# A nanobody against a Chitinophagaceae plasmid stabilization protein

The surface covered by this nanobody combined two kinds of structure. A strand near the N-terminus of the target, a plasmid stabilization protein from Chitinophagaceae, offered backbone groups for hydrogen bonding, while the helices beside it presented hydrophobic side chains among polar ones. All structures were models, and each gain, loss or preservation of binding was assessed by computation rather than measured.

Target sequence: MGFQVLIKQEAHEDALAAYNYYEEKQAGLGERFLESLLNRYRQLSENPMANGFIAEDPLGVLRDVRLKRYPYVVVYEIIDQEVIVYAVHNTYRNPQNKLRKV

Starting nanobody: QVQLQESGGGLVQAGGSLRLSCAASGSISSTYYMGWYRQAPGKEREFVAAILSEGITLYADSVKGRFTISRDNAKNTVYLQMNSLKPEDTAVYYCAVIRFVTLKADYWGQGTQVTVSS

Residues are numbered sequentially along each chain, without an antibody numbering scheme. At the outset, the binder's CDR2 loop ran along the target's strand at Val5 and Ile7, while CDR3 lay against the helices. Each step was made on, and compared with, the best design so far, called the current lead.

## Step 1: I56S

The CDR2 substitution I56S was expected to leave affinity about the same. The binder's Ile56 had packed against the target's Val5, Ile7 and Tyr41, whereas the small, polar serine reached only Val5. The binder's Phe100 also lost contact with the target's Leu38. This packing apparently mattered less than its extent suggested. The starting design remained the current lead.

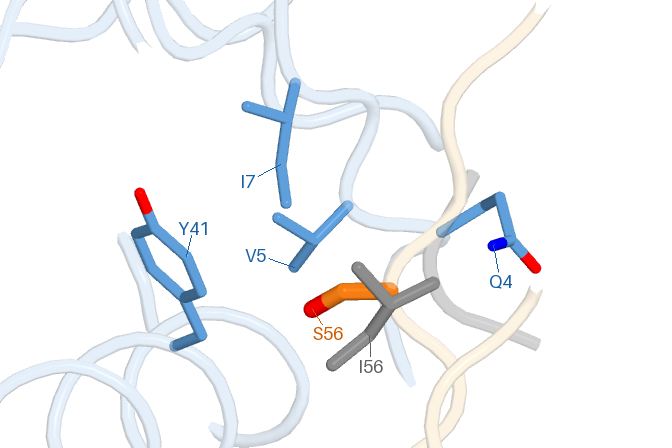
I56S near the target's Gln4, Val5, Ile7 and Tyr41, with the old side chain in gray, the new one in orange and target residues in blue. The close-ups each come from a single predicted structure, whose polar contacts are dashed; the description keeps to bonds found in a majority of the models.

## Step 2: L52F and F100I

Together, L52F in CDR2 and F100I in CDR3 were expected to reduce affinity. The binder's Leu52 had only grazed the target's Leu38, but Phe100 had rested against Ile7, Leu38 and Tyr41. The variant could not be placed reliably on the target. Crowding at 52 or loss of the ring at 100 could have been responsible, and neither was kept.

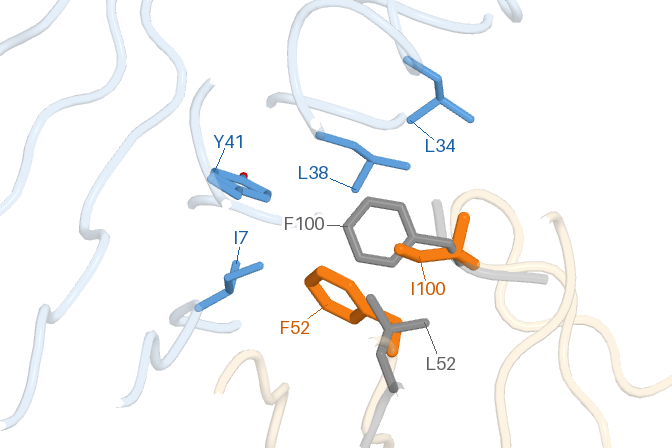
L52F and F100I beside the target's Ile7, Leu34, Leu38 and Tyr41.

## Step 3: T31N and T57I

Combining T31N in CDR1 with T57I in CDR2 was expected to enhance affinity greatly. Neither residue at 31 touched the target consistently. The binder's Ile57 kept threonine's backbone hydrogen bonds to the target's Val5 and Ile7 and added packing against Gln4 and Leu6. Meanwhile, the binder's framework Lys64 left the target's Leu6 and approached the like-charged Lys8.

Isoleucine suits a strand and offers more nonpolar surface than threonine, a plausible source of the gain, although it was not tested alone. Both substitutions entered the current lead.

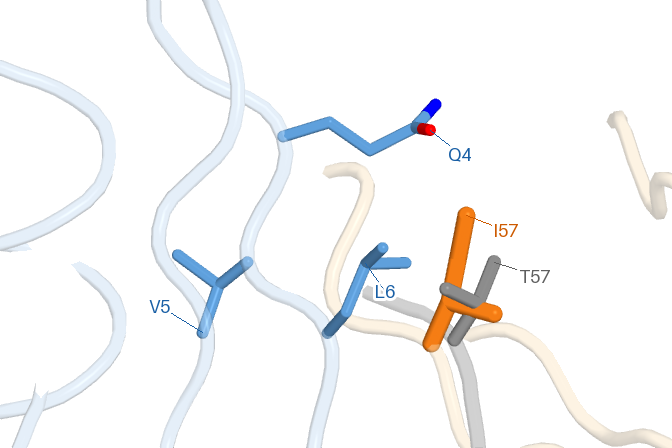
T57I alongside the target's Gln4, Val5 and Leu6.

## Step 4: F100E

A large reduction in affinity was expected from F100E. In the current lead, the binder's Phe100 lay against the target's Leu38; with glutamate, no dependable binding arrangement emerged. Burying a carboxylate against hydrocarbon costs it its surrounding water, which probably explained the result. Phenylalanine stayed.

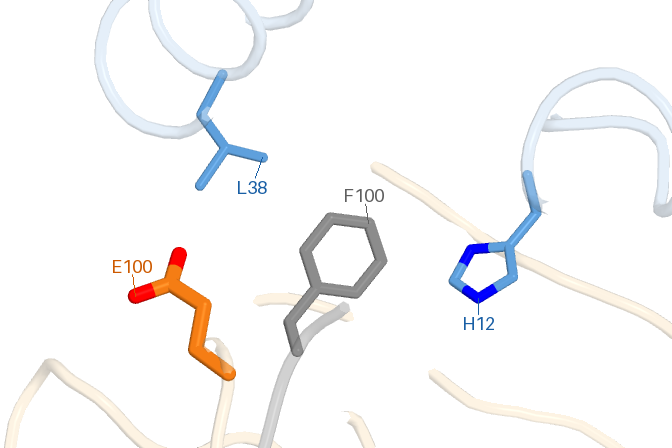
F100E laid onto the earlier design's pose, near the target's His12 and Leu38.

## Step 5: I56L and F100P

The pair I56L and F100P was expected to reduce affinity sharply. The binder's Ile56 had touched the target's Val5, Ile7 and Tyr41, and Phe100 its Leu38, but the variant's placement was uncertain. Proline removes the aromatic ring and constrains the loop, making it the likelier cause, though leucine's different branching could have contributed. Both were discarded.

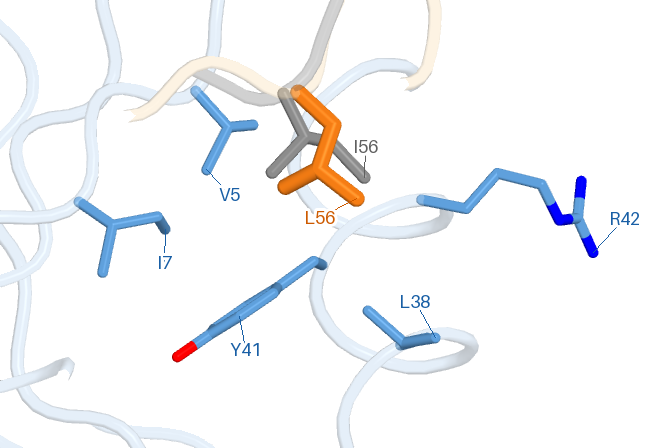
I56L among the target's Val5, Ile7, Leu38, Tyr41 and Arg42.

## Step 6: I57P and L58F

With I57P and L58F, affinity was expected to fall steeply. The binder's Ile57 had paired with the backbone of the target's Val5 and Ile7, while Leu58 had leaned on His12. No trustworthy complex was obtained. Proline lacks the amide hydrogen used in strand pairing, a likely problem here, although phenylalanine's part was not separated. The current lead stood.

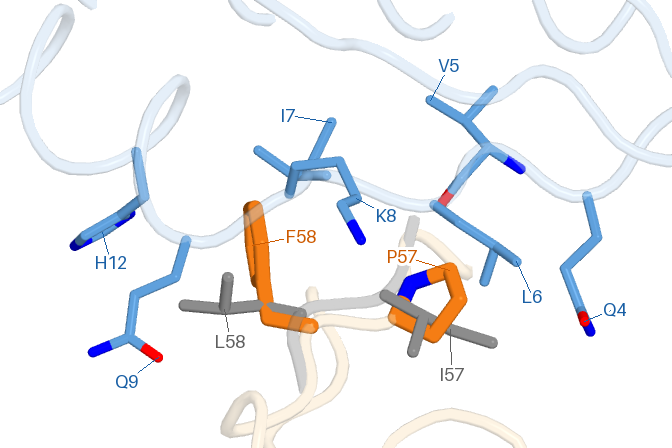
I57P and L58F laid onto the earlier design's pose, along the target's Gln4 to Gln9 and His12.

## Step 7: I57T and V101L

I57T, together with V101L in CDR3, was expected to reduce affinity substantially. The binder's restored Thr57 maintained the backbone bonds but gave up packing on the target's Gln4 and Leu6. The binder's Leu101 retained valine's contacts with the target's His12, Ala15, Tyr19 and Leu34 while losing Leu16. Poorer packing at either site could have mattered, and neither substitution was adopted.

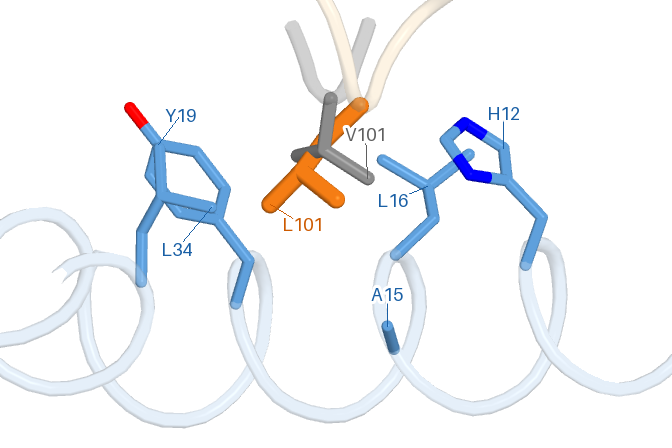
V101L near the target's His12, Ala15, Leu16, Tyr19 and Leu34.

## Step 8: S53R and L58N

A marked reduction in affinity was expected when S53R and L58N were combined in CDR2. Position 53 had no persistent target contact before or after. The binder's Asn58 replaced leucine's packing on the target's His12 with a hydrogen bond, and the binder's Gly55 lost its backbone bond to the target's Val5. The new polar contact may have been poor compensation, but blame could not be assigned to one substitution. The pair was dropped.

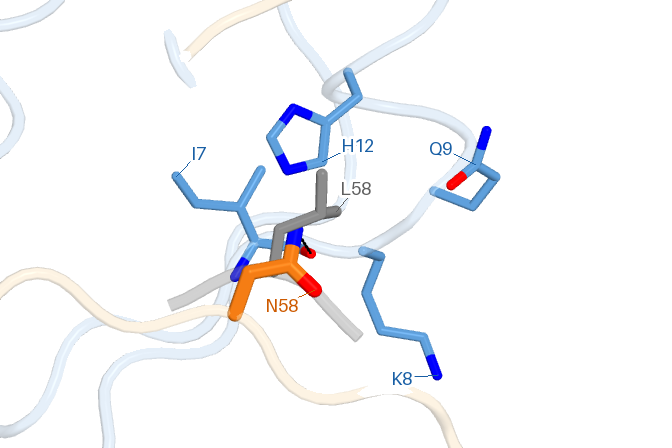
L58N beside the target's Ile7, Lys8, Gln9 and His12.

## Step 9: I57Y and L103S

I57Y and the CDR3 substitution L103S were jointly expected to reduce affinity. The binder's Tyr57 preserved the strand pairing and the contact with the target's Gln4 but missed Leu6. Its Ser103 hydrogen-bonded to the target's His12, where leucine had packed.

Elsewhere, the binder's Tyr33 gained a hydrogen bond to the target's His12 and its Asp61 a salt bridge to Lys8, while its Val101 lost a backbone bond to His12 and packing on Ala15. The added polar contacts seemingly did not repay the losses, and the current lead was unchanged.

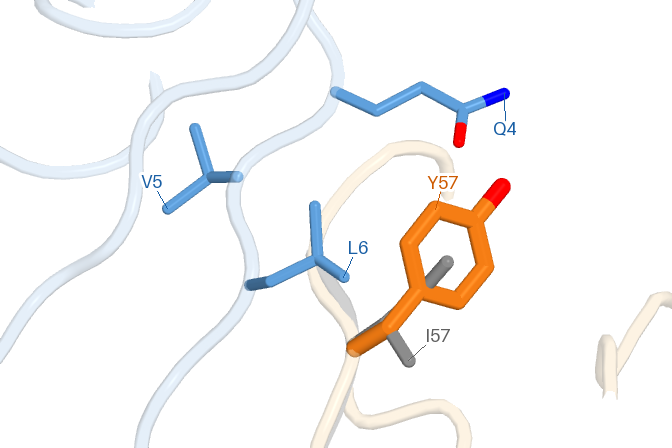
I57Y next to the target's Gln4, Val5 and Leu6.

## Step 10: L58H

On its own, L58H was expected to enhance affinity greatly. The binder's Leu58 had simply rested on the target's His12. Histidine kept that contact, packed against Gln9, and hydrogen-bonded to both Gln9 and the backbone of Ile7. A flat ring with polar nitrogens probably suited this spot because it could pack and bond at once.

The binder's Ser30 also gained a backbone bond to the target's Arg42. In CDR3, Thr102 took over the target's Tyr19 from Val101, which lost its bond to His12 as well. This variant became the current lead.

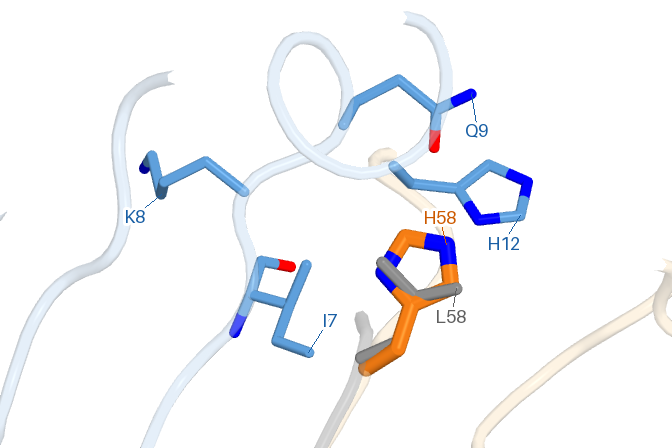
L58H with the target's Ile7, Lys8, Gln9 and His12.

## Step 11: S53K

S53K was expected to enhance affinity. Neither serine nor lysine at this CDR2 position made a lasting contact with the target, so the contacts did not explain the gain. Lys53 was carried forward in the current lead.

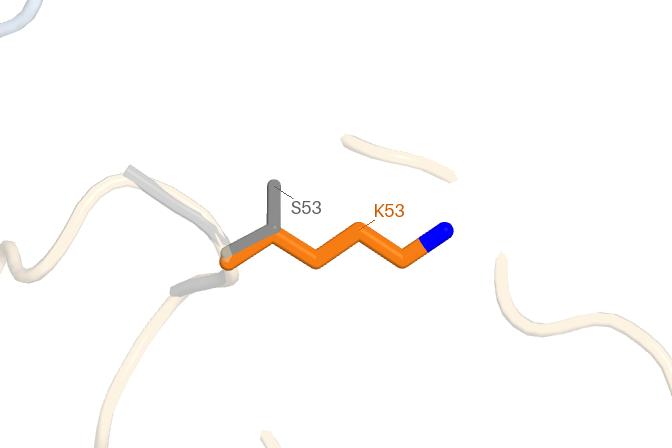
S53K, with no target residue close enough to be drawn.

## Step 12: S30E and G55Y

Introducing S30E in CDR1 and G55Y in CDR2 was expected to reduce affinity considerably. The binder's Ser30 had hydrogen-bonded to the target's Arg42, but Glu30 made no stable contact despite its complementary charge. The binder's Tyr55 kept the backbone bond to the target's Val5 and packed on Arg42 and Ser45, while its Glu54 lost a salt bridge to Arg42. The bulky ring may have displaced that partner, though it was not tested separately. Both substitutions were rejected.

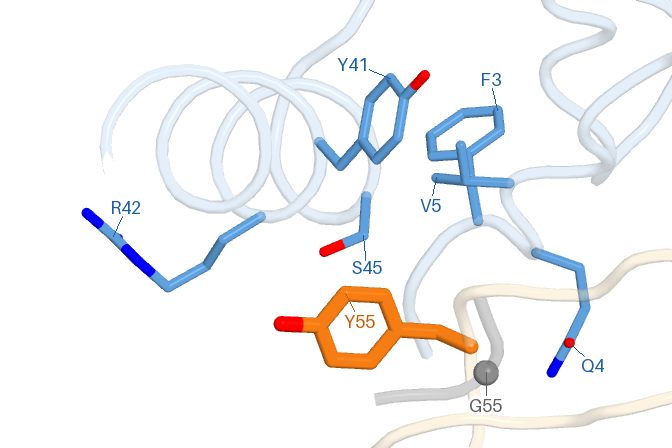
G55Y near the target's Phe3, Gln4, Val5, Tyr41, Arg42 and Ser45.

## Step 13: V101M

Affinity was expected to drop sharply with V101M. The binder's Val101 had fitted against the target's Ala15, Leu16 and Leu34. Methionine reached Tyr19 and made a backbone bond to His12 but, like leucine earlier, lost Leu16. Farther away, the binder's Ser30 and Gly55 lost their hydrogen bonds to the target's Arg42 and Val5, respectively. The longer side chain may have shifted the whole nanobody. Valine was retained.

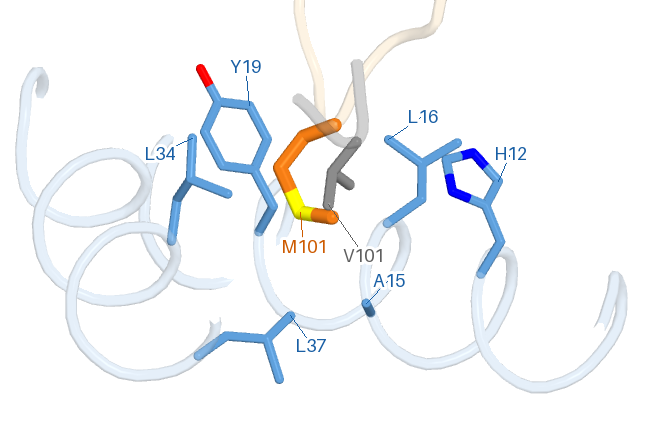
V101M among the target's His12, Ala15, Leu16, Tyr19, Leu34 and Leu37.

## Step 14: L52P

L52P was expected to reduce affinity severely. The binder's Leu52 had merely brushed the target's Leu38, yet the proline variant had no well-defined position on the target. So marginal a contact hardly explained this; more likely, proline distorted the CDR2 backbone leading into the paired strand. Leucine stayed.

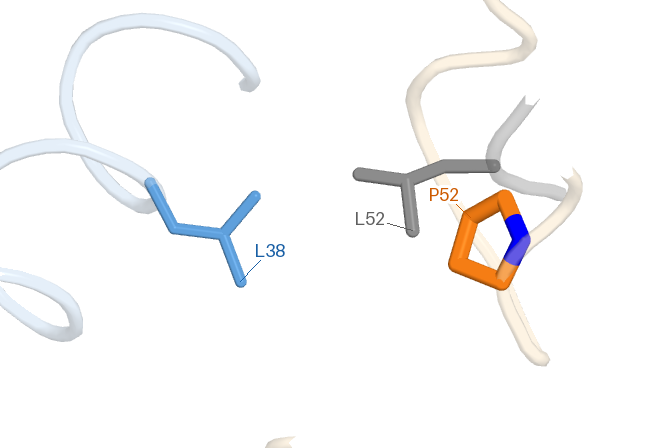
L52P near the target's Leu38.

## Step 15: S30R

Little change in affinity was expected from S30R. The binder's Arg30 retained serine's backbone bond to the target's Arg42, packed against that residue and hydrogen-bonded to Asn39. It also lost serine's side-chain bond and brought positive charges together. These effects may have cancelled, and the current lead kept Ser30.

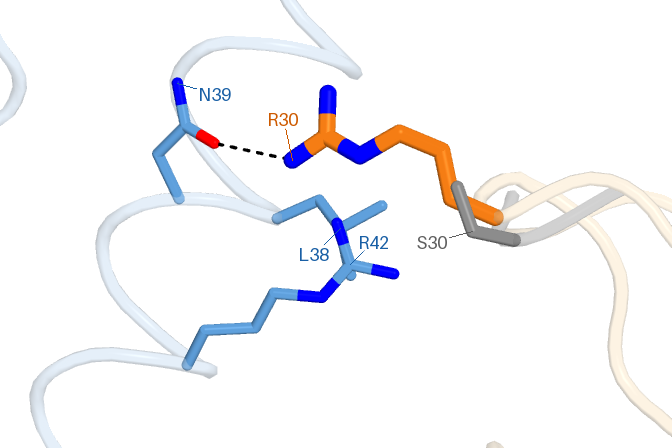
S30R beside the target's Leu38, Asn39 and Arg42.

## Step 16: V101M and L103F

The combination of V101M and L103F was expected to reduce affinity greatly. The binder's Val101 had contacted the target's Ala15, Leu16 and Leu34, and Leu103 its His12. With both enlarged, the model settled on no convincing complex. Methionine alone had already incurred a large predicted loss, which phenylalanine did not rescue. Neither was kept.

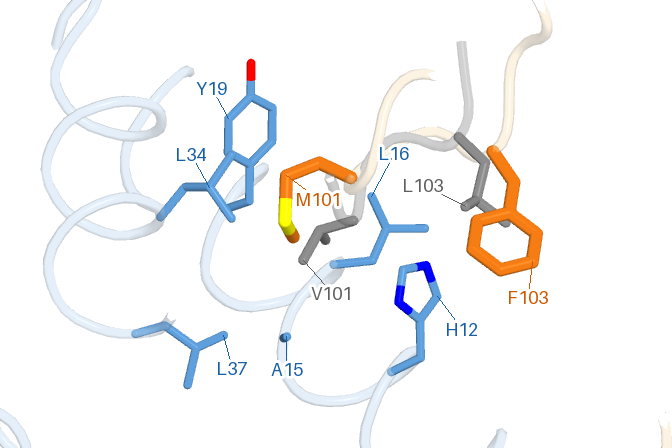
V101M and L103F against the target's His12, Ala15, Leu16, Tyr19, Leu34 and Leu37.

## Step 17: E54D and Y59G

For E54D with Y59G, both in CDR2, the expected reduction in affinity was large. The binder's Asp54 preserved glutamate's packing and salt bridge with the target's Arg42. Gly59, however, lost tyrosine's packing on the target's Leu6 and only skimmed Ile7 and Gln9. The binder's Gly55 also traded its bond to the target's Val5 for one to Gln4. Removing the ring and loosening the backbone seemed the likelier cause, though the shorter acid may have contributed. The current lead was retained.

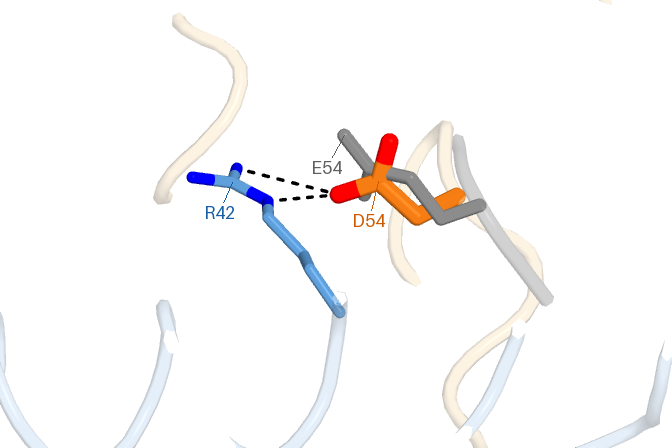
E54D next to the target's Arg42.

## Step 18: L103F

L103F alone was expected to reduce affinity. Phenylalanine packed on the target's His12 as leucine had, but the binder's Ile56 and Asp61 lost their respective contacts with the target's Arg42 and Gln9. The ring perhaps nudged the binder out of position without gaining a new partner. Leu103 remained.

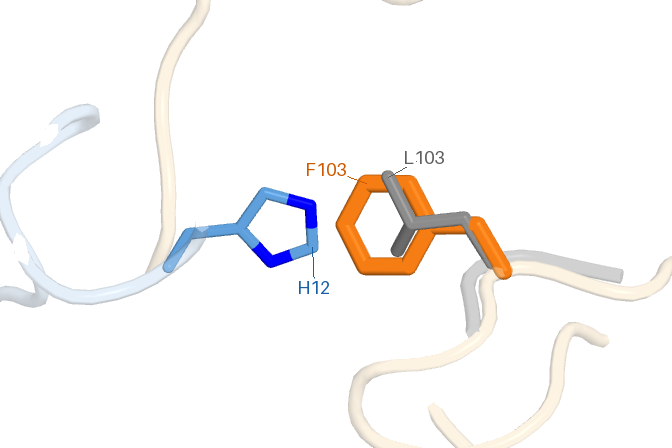
L103F against the target's His12.

## Step 19: G55L and I57Q

G55L paired with I57Q was expected to reduce affinity strongly. The binder's Gly55 and Ile57 had both hydrogen-bonded to the target's strand, with Ile57 also covering Gln4 and Leu6. The variant could not be positioned with confidence. Leucine may have strained a turn suited to glycine, or glutamine may have packed poorly. Neither was adopted.

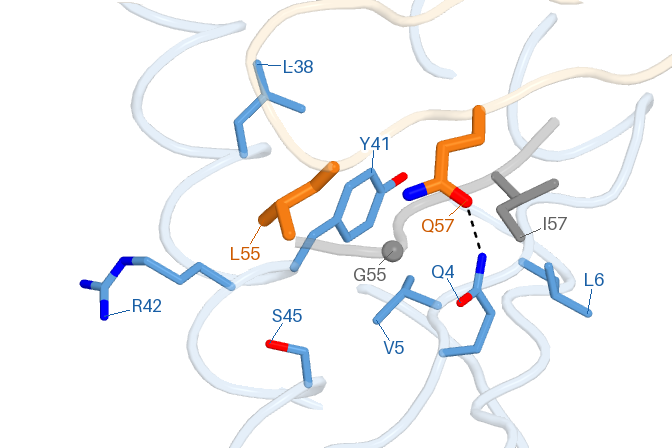
G55L and I57Q near the target's Gln4, Val5, Leu6, Leu38, Tyr41, Arg42 and Ser45.

## The resulting design and what the predictions favor

The best design overall came from step 11 and carried T31N, S53K, T57I and L58H. Its interface was modelled with confidence, and its affinity was expected to be greatly enhanced over the start.

Final nanobody: QVQLQESGGGLVQAGGSLRLSCAASGSISSNYYMGWYRQAPGKEREFVAAILKEGIIHYADSVKGRFTISRDNAKNTVYLQMNSLKPEDTAVYYCAVIRFVTLKADYWGQGTQVTVSS

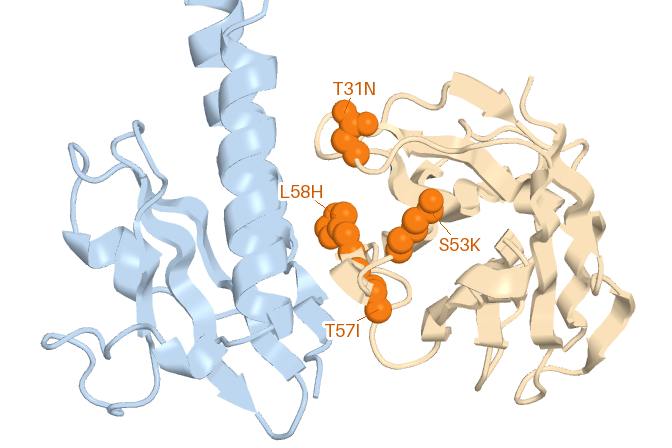
The whole final complex, with the target in pale blue, the binder in pale orange and side chains that differ from the start as orange spheres.

Along the target's strand, the predictions favored a CDR2 backbone paired with Val5 and Ile7. The preferred binder residues were glycine at 55, isoleucine at 57 and tyrosine at 59, the latter two covering the target's Leu6, although all were varied only in pairs. The clearest single gain came from histidine at 58, which combined packing and hydrogen bonding around the target's Ile7, Gln9 and His12.

On the helices, the predictions favored closely fitting hydrophobic side chains: the binder's Phe100 against the target's Leu37, Leu38 and Tyr41, its compact Val101 against Ala15, Leu16 and Leu34, and its Leu103 against His12. An acid at binder position 54 met the target's Arg42, and lysine was preferred to serine at 53 for reasons the contacts did not reveal. Binder positions 30 and 56 tolerated arginine and serine, respectively.

The changes to avoid, according to the predictions, were a negative charge at binder position 100, larger side chains at 101 or 103, and proline at 52 and probably also at 57 and 100.